Scientist: The target is a DUF2892 domain-containing protein from an Elusimicrobiota bacterium, with this sequence: MLNRPATRIEDNTDQSINKRIREQAQERVARLATAPDEDVRRRMLELEYEWDVERAVEANMSLAVVATLLLGRFLDRRFYALTGVVGGFLLNHAARGWCPPLPALRRRGFRTAREIDEEHRALETALRSRSAAKDAAKQEEKKKRAAPDMAEREYIPYTD

The starting minibinder is: SEEEEEEDELILLILIRVLIHFILLAGQPIARPRRYELREEGYGEEYVEEEAEEGEEFFYYMRLYNLIIIFILILILIAKVASQ

The predicted pose of the binder on its target:
């Protein structure tokens, strides 16, 4: 029974850890809510280069396959059995989203690509909303200059 | 010897497949869905999200297929060595 590709890591992680990771991301977004637009864009760039947990696990386990393979060739053939074990765990990680180092990496805060993308989109939405607010303010100012008598109509409420 | 040549061939094939695996890791599009949004206005976000999910599934299955081949080659190597 295979987990869905997008959530297989989260499904195999303790929910308290998943919650902590999400809360930490939300806290970072909240701290940037009052920050200059430049700081928000810099954080978004940092997120684009953040390495997700899947890449970290698969790269390290693949290096372990190579290392144990070479040990089996040049030191002792019994290392090929270890190569098989590491390869099996690597395949299990790719298929089911679990491997021996996964709990440790998740506890250290390594995030899935989906989790990283959630923070990136939250920051992008914040920037877009700031841009929309600026555009709305410009349109109000433009409307007031184009029709000075309209200032008297602001005294007479007819819409909210 | 012929046995050493066969062992070395299997090792070479496994190493080539591991290299392909690293290339697939580097080619994952998950980290860059934002590029499509820069070309599109607001509604492009939905397109970018859908394309990212499709690309993610494509690279996932390519990685999985390649890892299955790596594991099979390792098992063949083990079986060959055990038969000596």
């Amino acid at each position: 029974m295979l987990n869905r590709p997008a959530t297989r890591i989260e499904d195999n992680t303790d929910q308290s850890i998943n919650k902590r990771i999400r809360e930490q991301a939300q806290e970072r977004v909240a701290r940037l809510a009052t920050a200059p637009d430049e700081d928000v864009r810099r954080r978004m760039l940092e997120l684009e280069y953040e390495w997700d947990v899947e890449r970290a696990v698969e790269a390290n386990m693949s290096l372990a396959v190579v290392a144990t393979l070479l040990l089996g060739r040049f030191l002792d053939r019994r290392f090929y059995a270890l190569t098989g074990v590491v390869g099996g765990f690597l395949l299990n990680h790719a298929a089911r989203g679990w491997c021996p180092p996964l709990p440790a990496l998740r506890r250290r805060g390594f995030r899935t690509a989906r989790e990283i993308d959630e923070e990136h989109r939250a920051l992008e939405t914040a920037l877009r909303s700031r841009s929309a607010a600026k555009d709305a303010a410009k349109q109000e100012e433009k409307k007031k200059r184009a029709a000075p008598d309209m200032a008297e109509r602001e005294y007479i409420p007819y819409t909210d | 010897s012929e046995e050493e040549e066969e062992e070395d061939e299997l090792i070479l094939l496994i190493l080539i497949r591991v290299l392909i695996h690293f290339i697939l890791l580097a080619g994952q599009p998950i980290a860059r869905p934002r590029r499509y949004e820069l070309r599109e206005e607001g509604y492009g976000e939905e397109y970018v999200e859908e394309e990212a999910e499709e690309g993610e599934e494509f690279f996932y299955y390519m990685r999985l297929y390649n890892l299955i081949i790596i594991f099979i080659l390792i098992l063949i190597l083990i079986a060959k060595v055990a038969s000596q």

Colleague: Every structure and outcome here is a computed prediction, with no lab measurement behind it.

Scientist: The binder's E37, in its first helix, makes no lasting contact with the target. Which way does affinity move with E37L?

Colleague: Nowhere much, by the prediction. Leucine finds no partner either, and although the binder's E45 loses its salt bridge to the target's R128, that seems to cost little. The starting design stays.

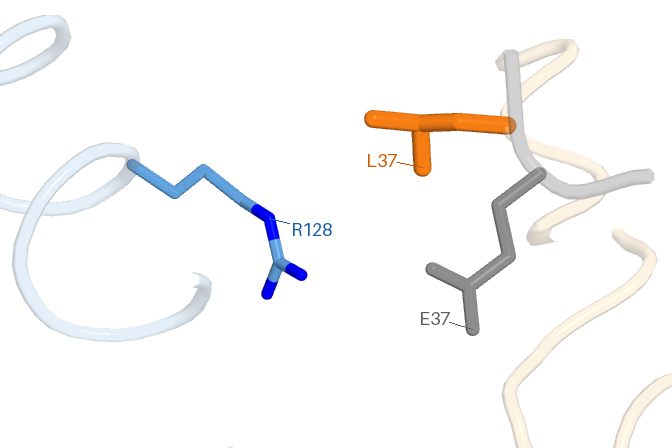
E37L and the target's R128, with the old binder laid onto the new pose; in close-ups the old side chain is gray, the new one orange and target residues blue. These views use one predicted model apiece and draw its polar contacts as dashes; the text goes by what most predictions agree on, which may be fewer bonds.

Scientist: The binder's H21 hydrogen-bonds to the target's E58. Its R63, in the second helix, forms salt bridges with the target's E54 and E58 while sitting near the like-charged R8. Does H21N/R63Y make it stickier?

Colleague: No, it is predicted to be far less sticky, and both substitutions are dropped. The complex is too uncertain to read new contacts from. Tyrosine cannot replace arginine's charge and asparagine is shorter than histidine, so the hold on that acidic patch may fail, but the blame can't be divided.

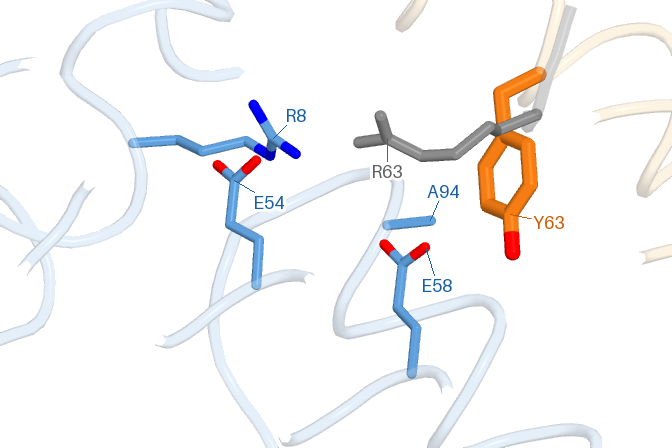
R63Y with the target's R8, E54, E58 and A94, the variant laid onto the earlier design's pose.

Scientist: How does I14T/E45D alter the interaction? The binder's I14 rests against the target's L69, and E45 has that bridge to R128.

Colleague: The modelled interaction is essentially unaltered, so neither is kept. Threonine, also branched, still reaches L69. The shorter aspartate loses R128, again suggesting that this bridge is dispensable.

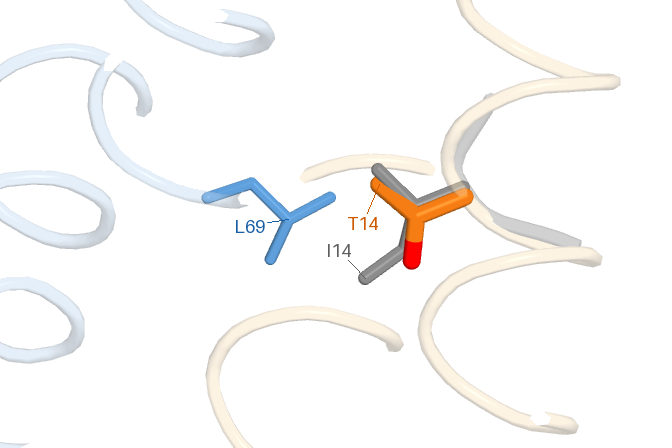
I14T beside the target's L69.

Scientist: The binder's D8 forms a salt bridge with the target's R73. If it carried D8H/E45D, again changing R128's partner, would binding get stronger?

Colleague: No, predicted binding stays about the same, and we keep the start. Histidine lies against R73 and hydrogen-bonds to it, which may make up for the missing charge. D45 again has no stable partner.

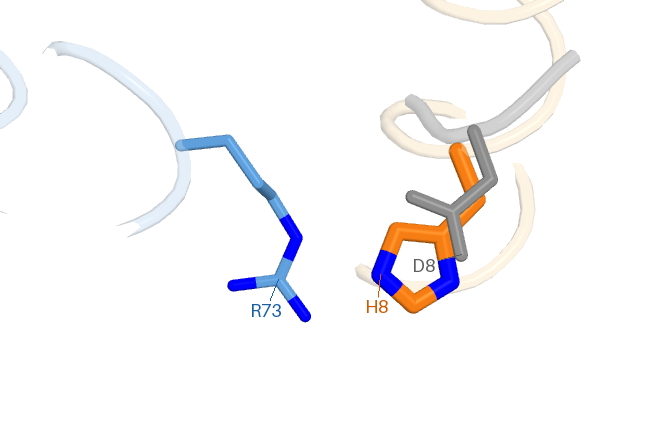
D8H beside the target's R73.

Scientist: Back to the binder's unengaged E37. Is E37A likely to harm binding?

Colleague: No, it is predicted to be neutral and isn't kept. Alanine makes no lasting contact either. Elsewhere, the binder's Y60 stops resting on the target's P5 and R8, and its R63 moves away from R8, with no apparent net effect.

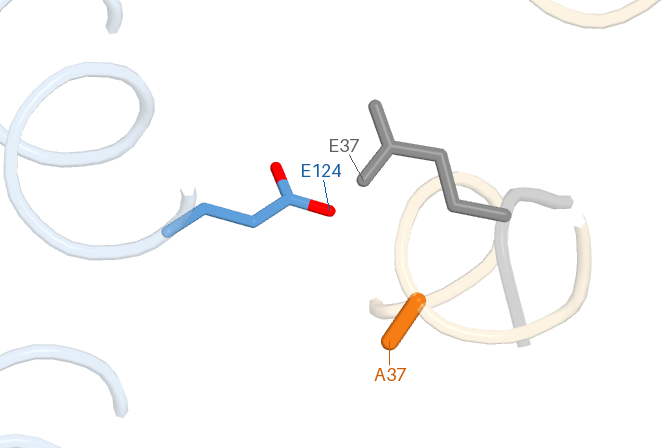
E37A with the target's E124.

Scientist: The binder's L25 lies against the target's R55, E58 and A59, while V81, late in the second helix, touches the target's R77 and Y80. Does L25A/V81W enhance binding?

Colleague: No, it reduces predicted binding and is set aside. Tryptophan keeps valine's partners and adds the target's R78, but alanine has only a backbone hydrogen bond to R55. The binder's F22 also loses the target's S62 and L63, though V18 picks up S62. Removing leucine's bulk may loosen this stretch, but the pair doesn't clear tryptophan.

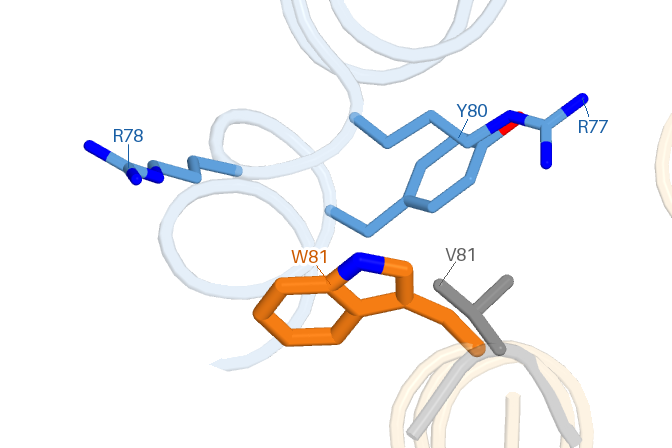
V81W with the target's R77, R78 and Y80.

Scientist: Which way does affinity move with V81D alone, at that same spot against the target's R77 and Y80?

Colleague: It is expected to stay put, so the start remains the best design so far. Aspartate keeps both neighbours and forms a salt bridge with R77. The cost of taking a charged group partly out of water may cancel that gain.

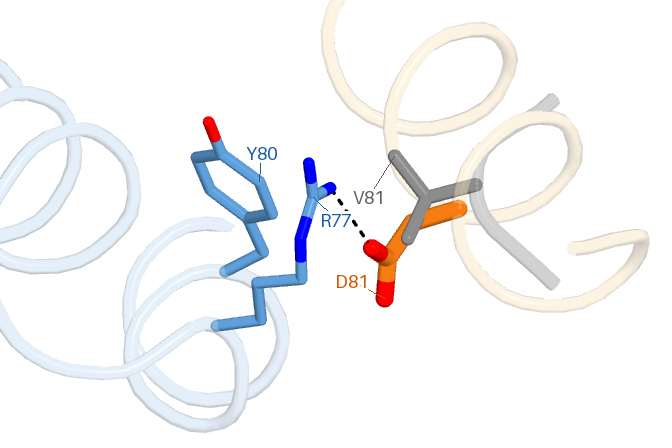
V81D with the target's R77 and Y80.

Scientist: The binder's P33 only grazes the target's D117. Does P33R make it stickier?

Colleague: Yes, it is predicted to be stickier, and it becomes the best design so far. Arginine itself just brushes the target's Y49, but its neighbours shift. The binder's R35 forms a salt bridge with the target's D117, Y36 settles against E48 and P29 against R55, while Q28 loses a backbone hydrogen bond to R55. Proline disrupts helices, so removing it probably lets this segment sit better.

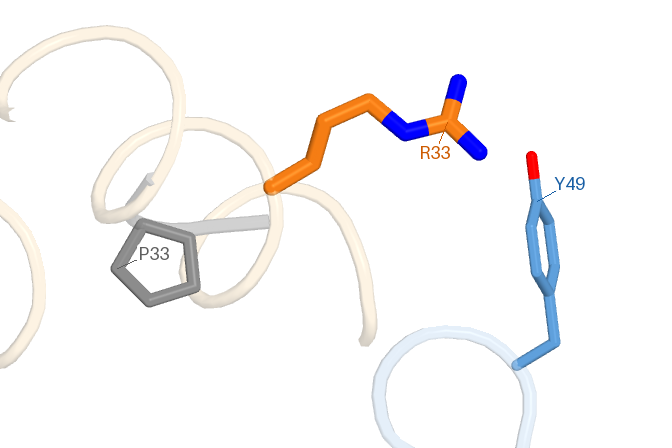
P33R and the target's Y49, with the old binder laid onto the new pose.

Scientist: Building on P33R, how does E49Q/F71M alter the interaction? The binder's E49 bridges to the target's R121 but lies near the acidic D117. Its F71 covers the target's G87, G88 and L91.

Colleague: The computed interaction hardly changes, and neither is kept. Glutamine gives up both the attraction and the repulsion, which may balance. Methionine covers the same patch plus the target's G84. Glycines leave room on a helix surface, and either large nonpolar side chain seems able to fill it.

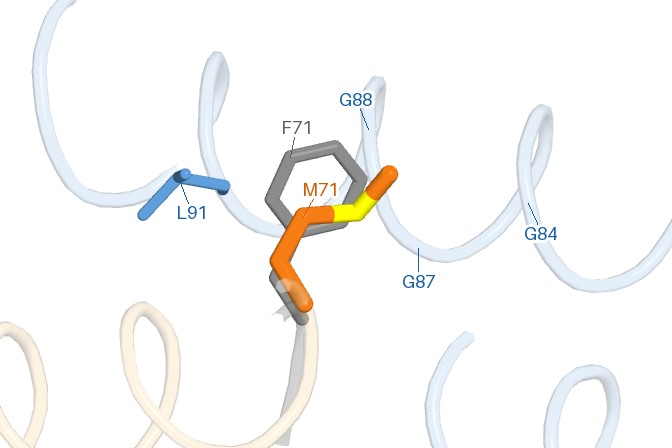
F71M with the target's G84, G87, G88 and L91.

Scientist: The binder's Y60 leans on the target's R8 and hydrogen-bonds to the backbone of A94, and H21 still bonds to the target's E58. Would H21K/Y60Q strengthen binding?

Colleague: No, it is predicted to weaken, so both are dropped. Lysine finds no stable partner despite the nearby acid, and glutamine only skims the target's R8, E54 and A94. Farther off, the binder's E7 loses the target's R77 and Y80, while E9 and L12 pick up R73. Both designs that replace H21 fare worse, hinting that its hydrogen bond matters, but each carries another substitution.

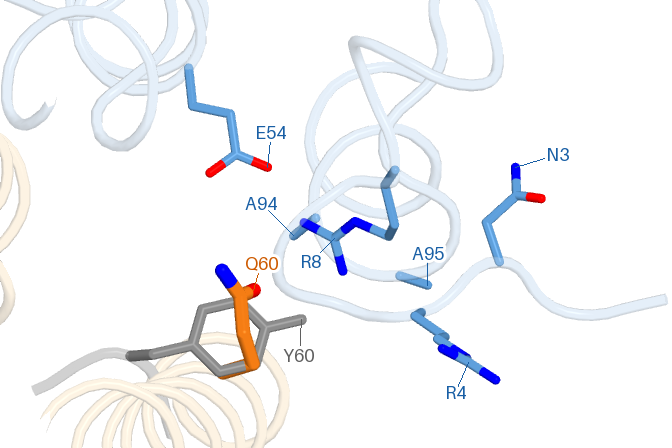
Y60Q with the target's N3, R4, R8, E54, A94 and A95.

Scientist: The binder's L64 sits on the target's A94 and A95, and D8 pairs with the target's R73. Is D8E/L64Y likely to be harmful?

Colleague: No, it looks neutral in the prediction and isn't carried forward. Glutamate preserves the salt bridge, and tyrosine extends to the target's L91. There seems to be room for a ring, though the extra contact brings no evident gain.

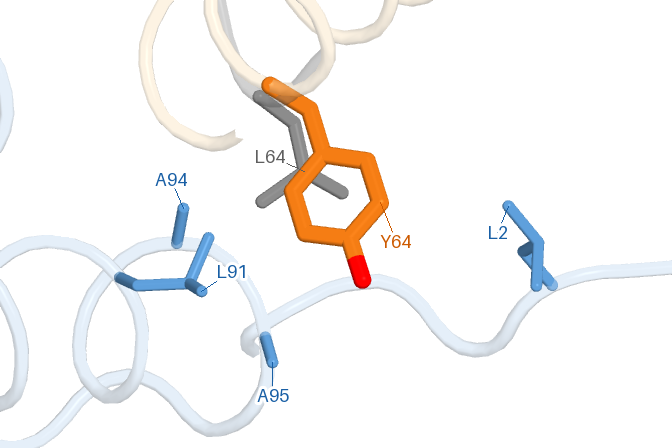
L64Y with the target's L2, L91, A94 and A95.

Scientist: The binder's R35 lies against the target's D117 and bridges to it, while R39 rests on the target's E124. Does R35Y/R39K enhance binding?

Colleague: No, predicted binding is about unaltered, so P33R alone remains the best design so far. Tyrosine loses the bridge and just brushes the target's R121. Lysine forms a bridge with E124, and the binder's Y36 hydrogen-bonds to D117, so this may be an even trade.

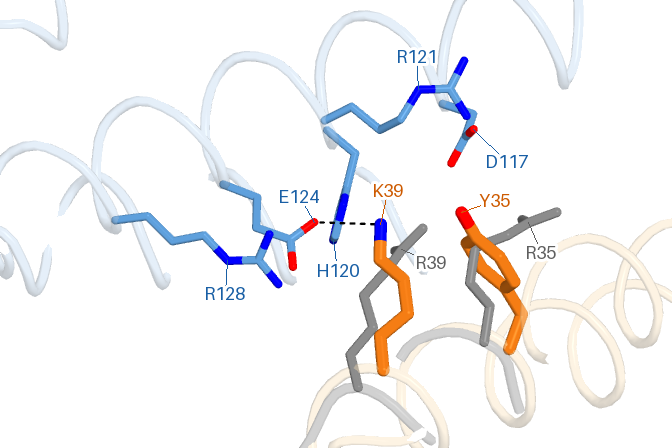
R35Y and R39K with the target's D117, H120, R121, E124 and R128.

Scientist: Which way does affinity move with P29E/L64F? The binder's P29 touches the target's R55, and L64 sits on the target's A94 and A95.

Colleague: Upward, in the prediction, and both are carried forward. Glutamate bridges to R55, despite the target's acidic D52 nearby, and the binder's R32 no longer sits close to R55. Phenylalanine adds the target's L91. Tyrosine reached it too, in a design with no gain, so the benefit may come from losing another proline or from a ring without a hydroxyl. The pair doesn't separate these.

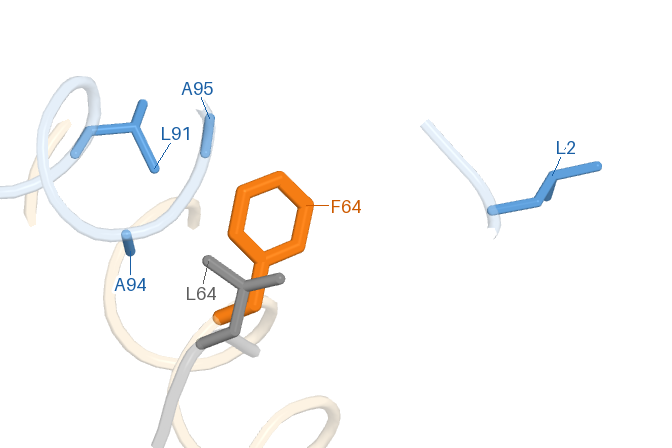
L64F with the target's L2, L91, A94 and A95.

Scientist: The binder's new E29 now pairs with the target's R55 near D52, and its Y36 lies against the target's E48 and H120. Does E29A/Y36F make it stickier?

Colleague: Yes, stickier by the prediction, making this the best design so far. Alanine scarcely touches R55, so that bridge appears unnecessary. It favors a helix and removes the repulsion from D52. Phenylalanine keeps tyrosine's partners, and the binder's E40 now touches the target's M44 and hydrogen-bonds to H120, although F64 loses L91. Either substitution could be responsible.

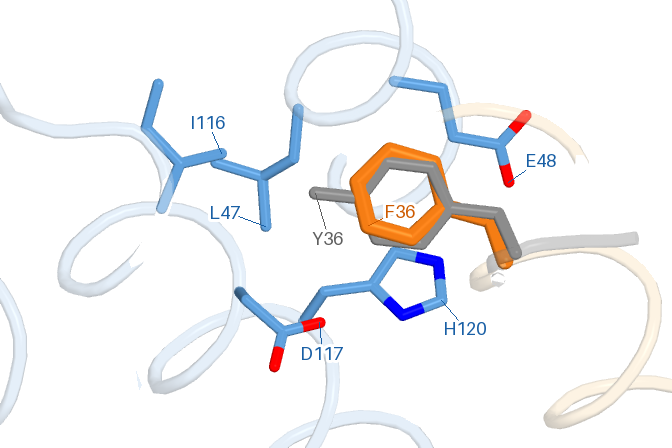
Y36F with the target's L47, E48, I116, D117 and H120.

Scientist: How does L25Q alter the interaction, with the binder's leucine lying against the target's R55, E58 and A59?

Colleague: The predicted interaction is diminished, so leucine stays. Glutamine touches R55 and hydrogen-bonds to its backbone but loses E58 and A59, and the binder's R63 loses its bridge to the target's E54. Together with the alanine design, this suggests the site needs nonpolar bulk, which suits A59 and the carbon stems of the charged residues around it.

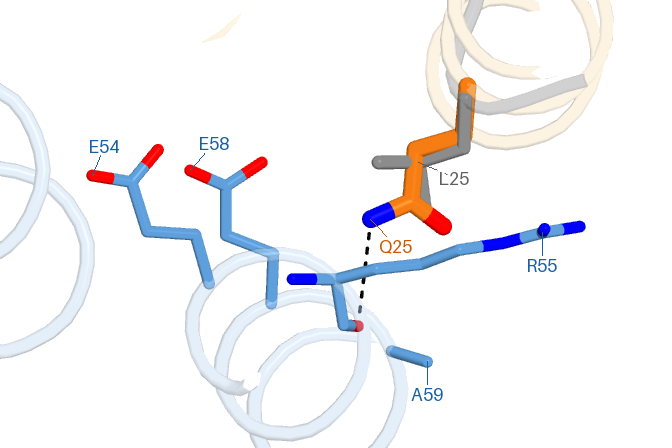
L25Q with the target's E54, R55, E58 and A59.

Scientist: The binder's L77 rests on the target's Y80, and E37 still has no lasting partner. Would E37Q/L77T strengthen binding?

Colleague: No, it is expected to stay about the same, and neither is kept. Threonine still touches Y80, and glutamine remains unengaged. Gains elsewhere, such as the binder's F36 reaching the target's I116, may offset losses, such as its I68 leaving the target's L91.

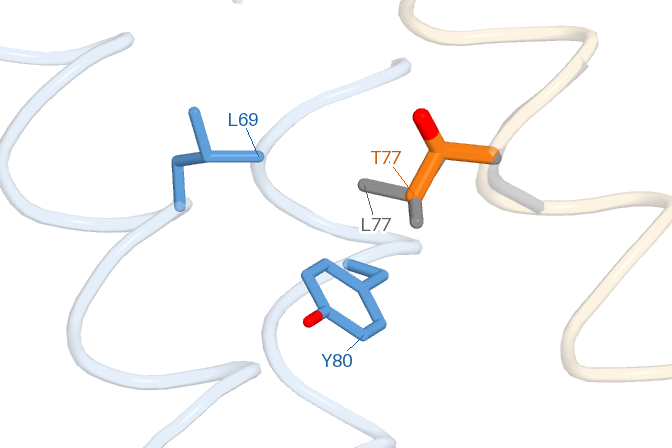
L77T with the target's L69 and Y80.

Scientist: Which design comes out best overall?

Colleague: The one carrying P29A/P33R/Y36F/L64F, which has a confidently modelled interface and is predicted to bind far better than the start: SEEEEEEDELILLILIRVLIHFILLAGQAIARRRRFELREEGYGEEYVEEEAEEGEEFFYYMRFYNLIIIFILILILIAKVASQ

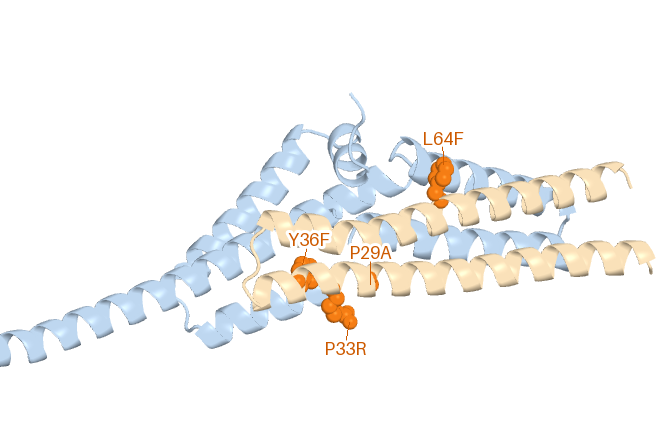
The whole final complex, with the target pale blue, the binder pale orange and side chains that differ from the start as orange spheres.

Scientist: So what does this target want from a binder?

Colleague: The predictions favor two helices with broad nonpolar faces. On the binder's first, I11, L15, V18, F22 and L25 cover the target from A59 to R73, with the clearest evidence for leucine at 25. On its second, F64, L67, I68, F71, I74 and I78 follow the target from Y80 to A95, and methionine can serve at 71. Many of these positions are supported only by their contacts.

The predictions also favor keeping the binder's H21 and R63 against the target's acidic E54/E58 patch, and Y60 by R8 and A94, though none is changed alone. The best design has no proline at binder positions 29 and 33, and has phenylalanine at 36 against the target's E48 and H120. Binder positions 8, 14, 37, 45, 77 and 81 appear to have some latitude. What the predictions discourage is a small or polar residue at 25, stripping the polar contacts around the target's E58, and counting on an extra salt bridge alone to improve binding.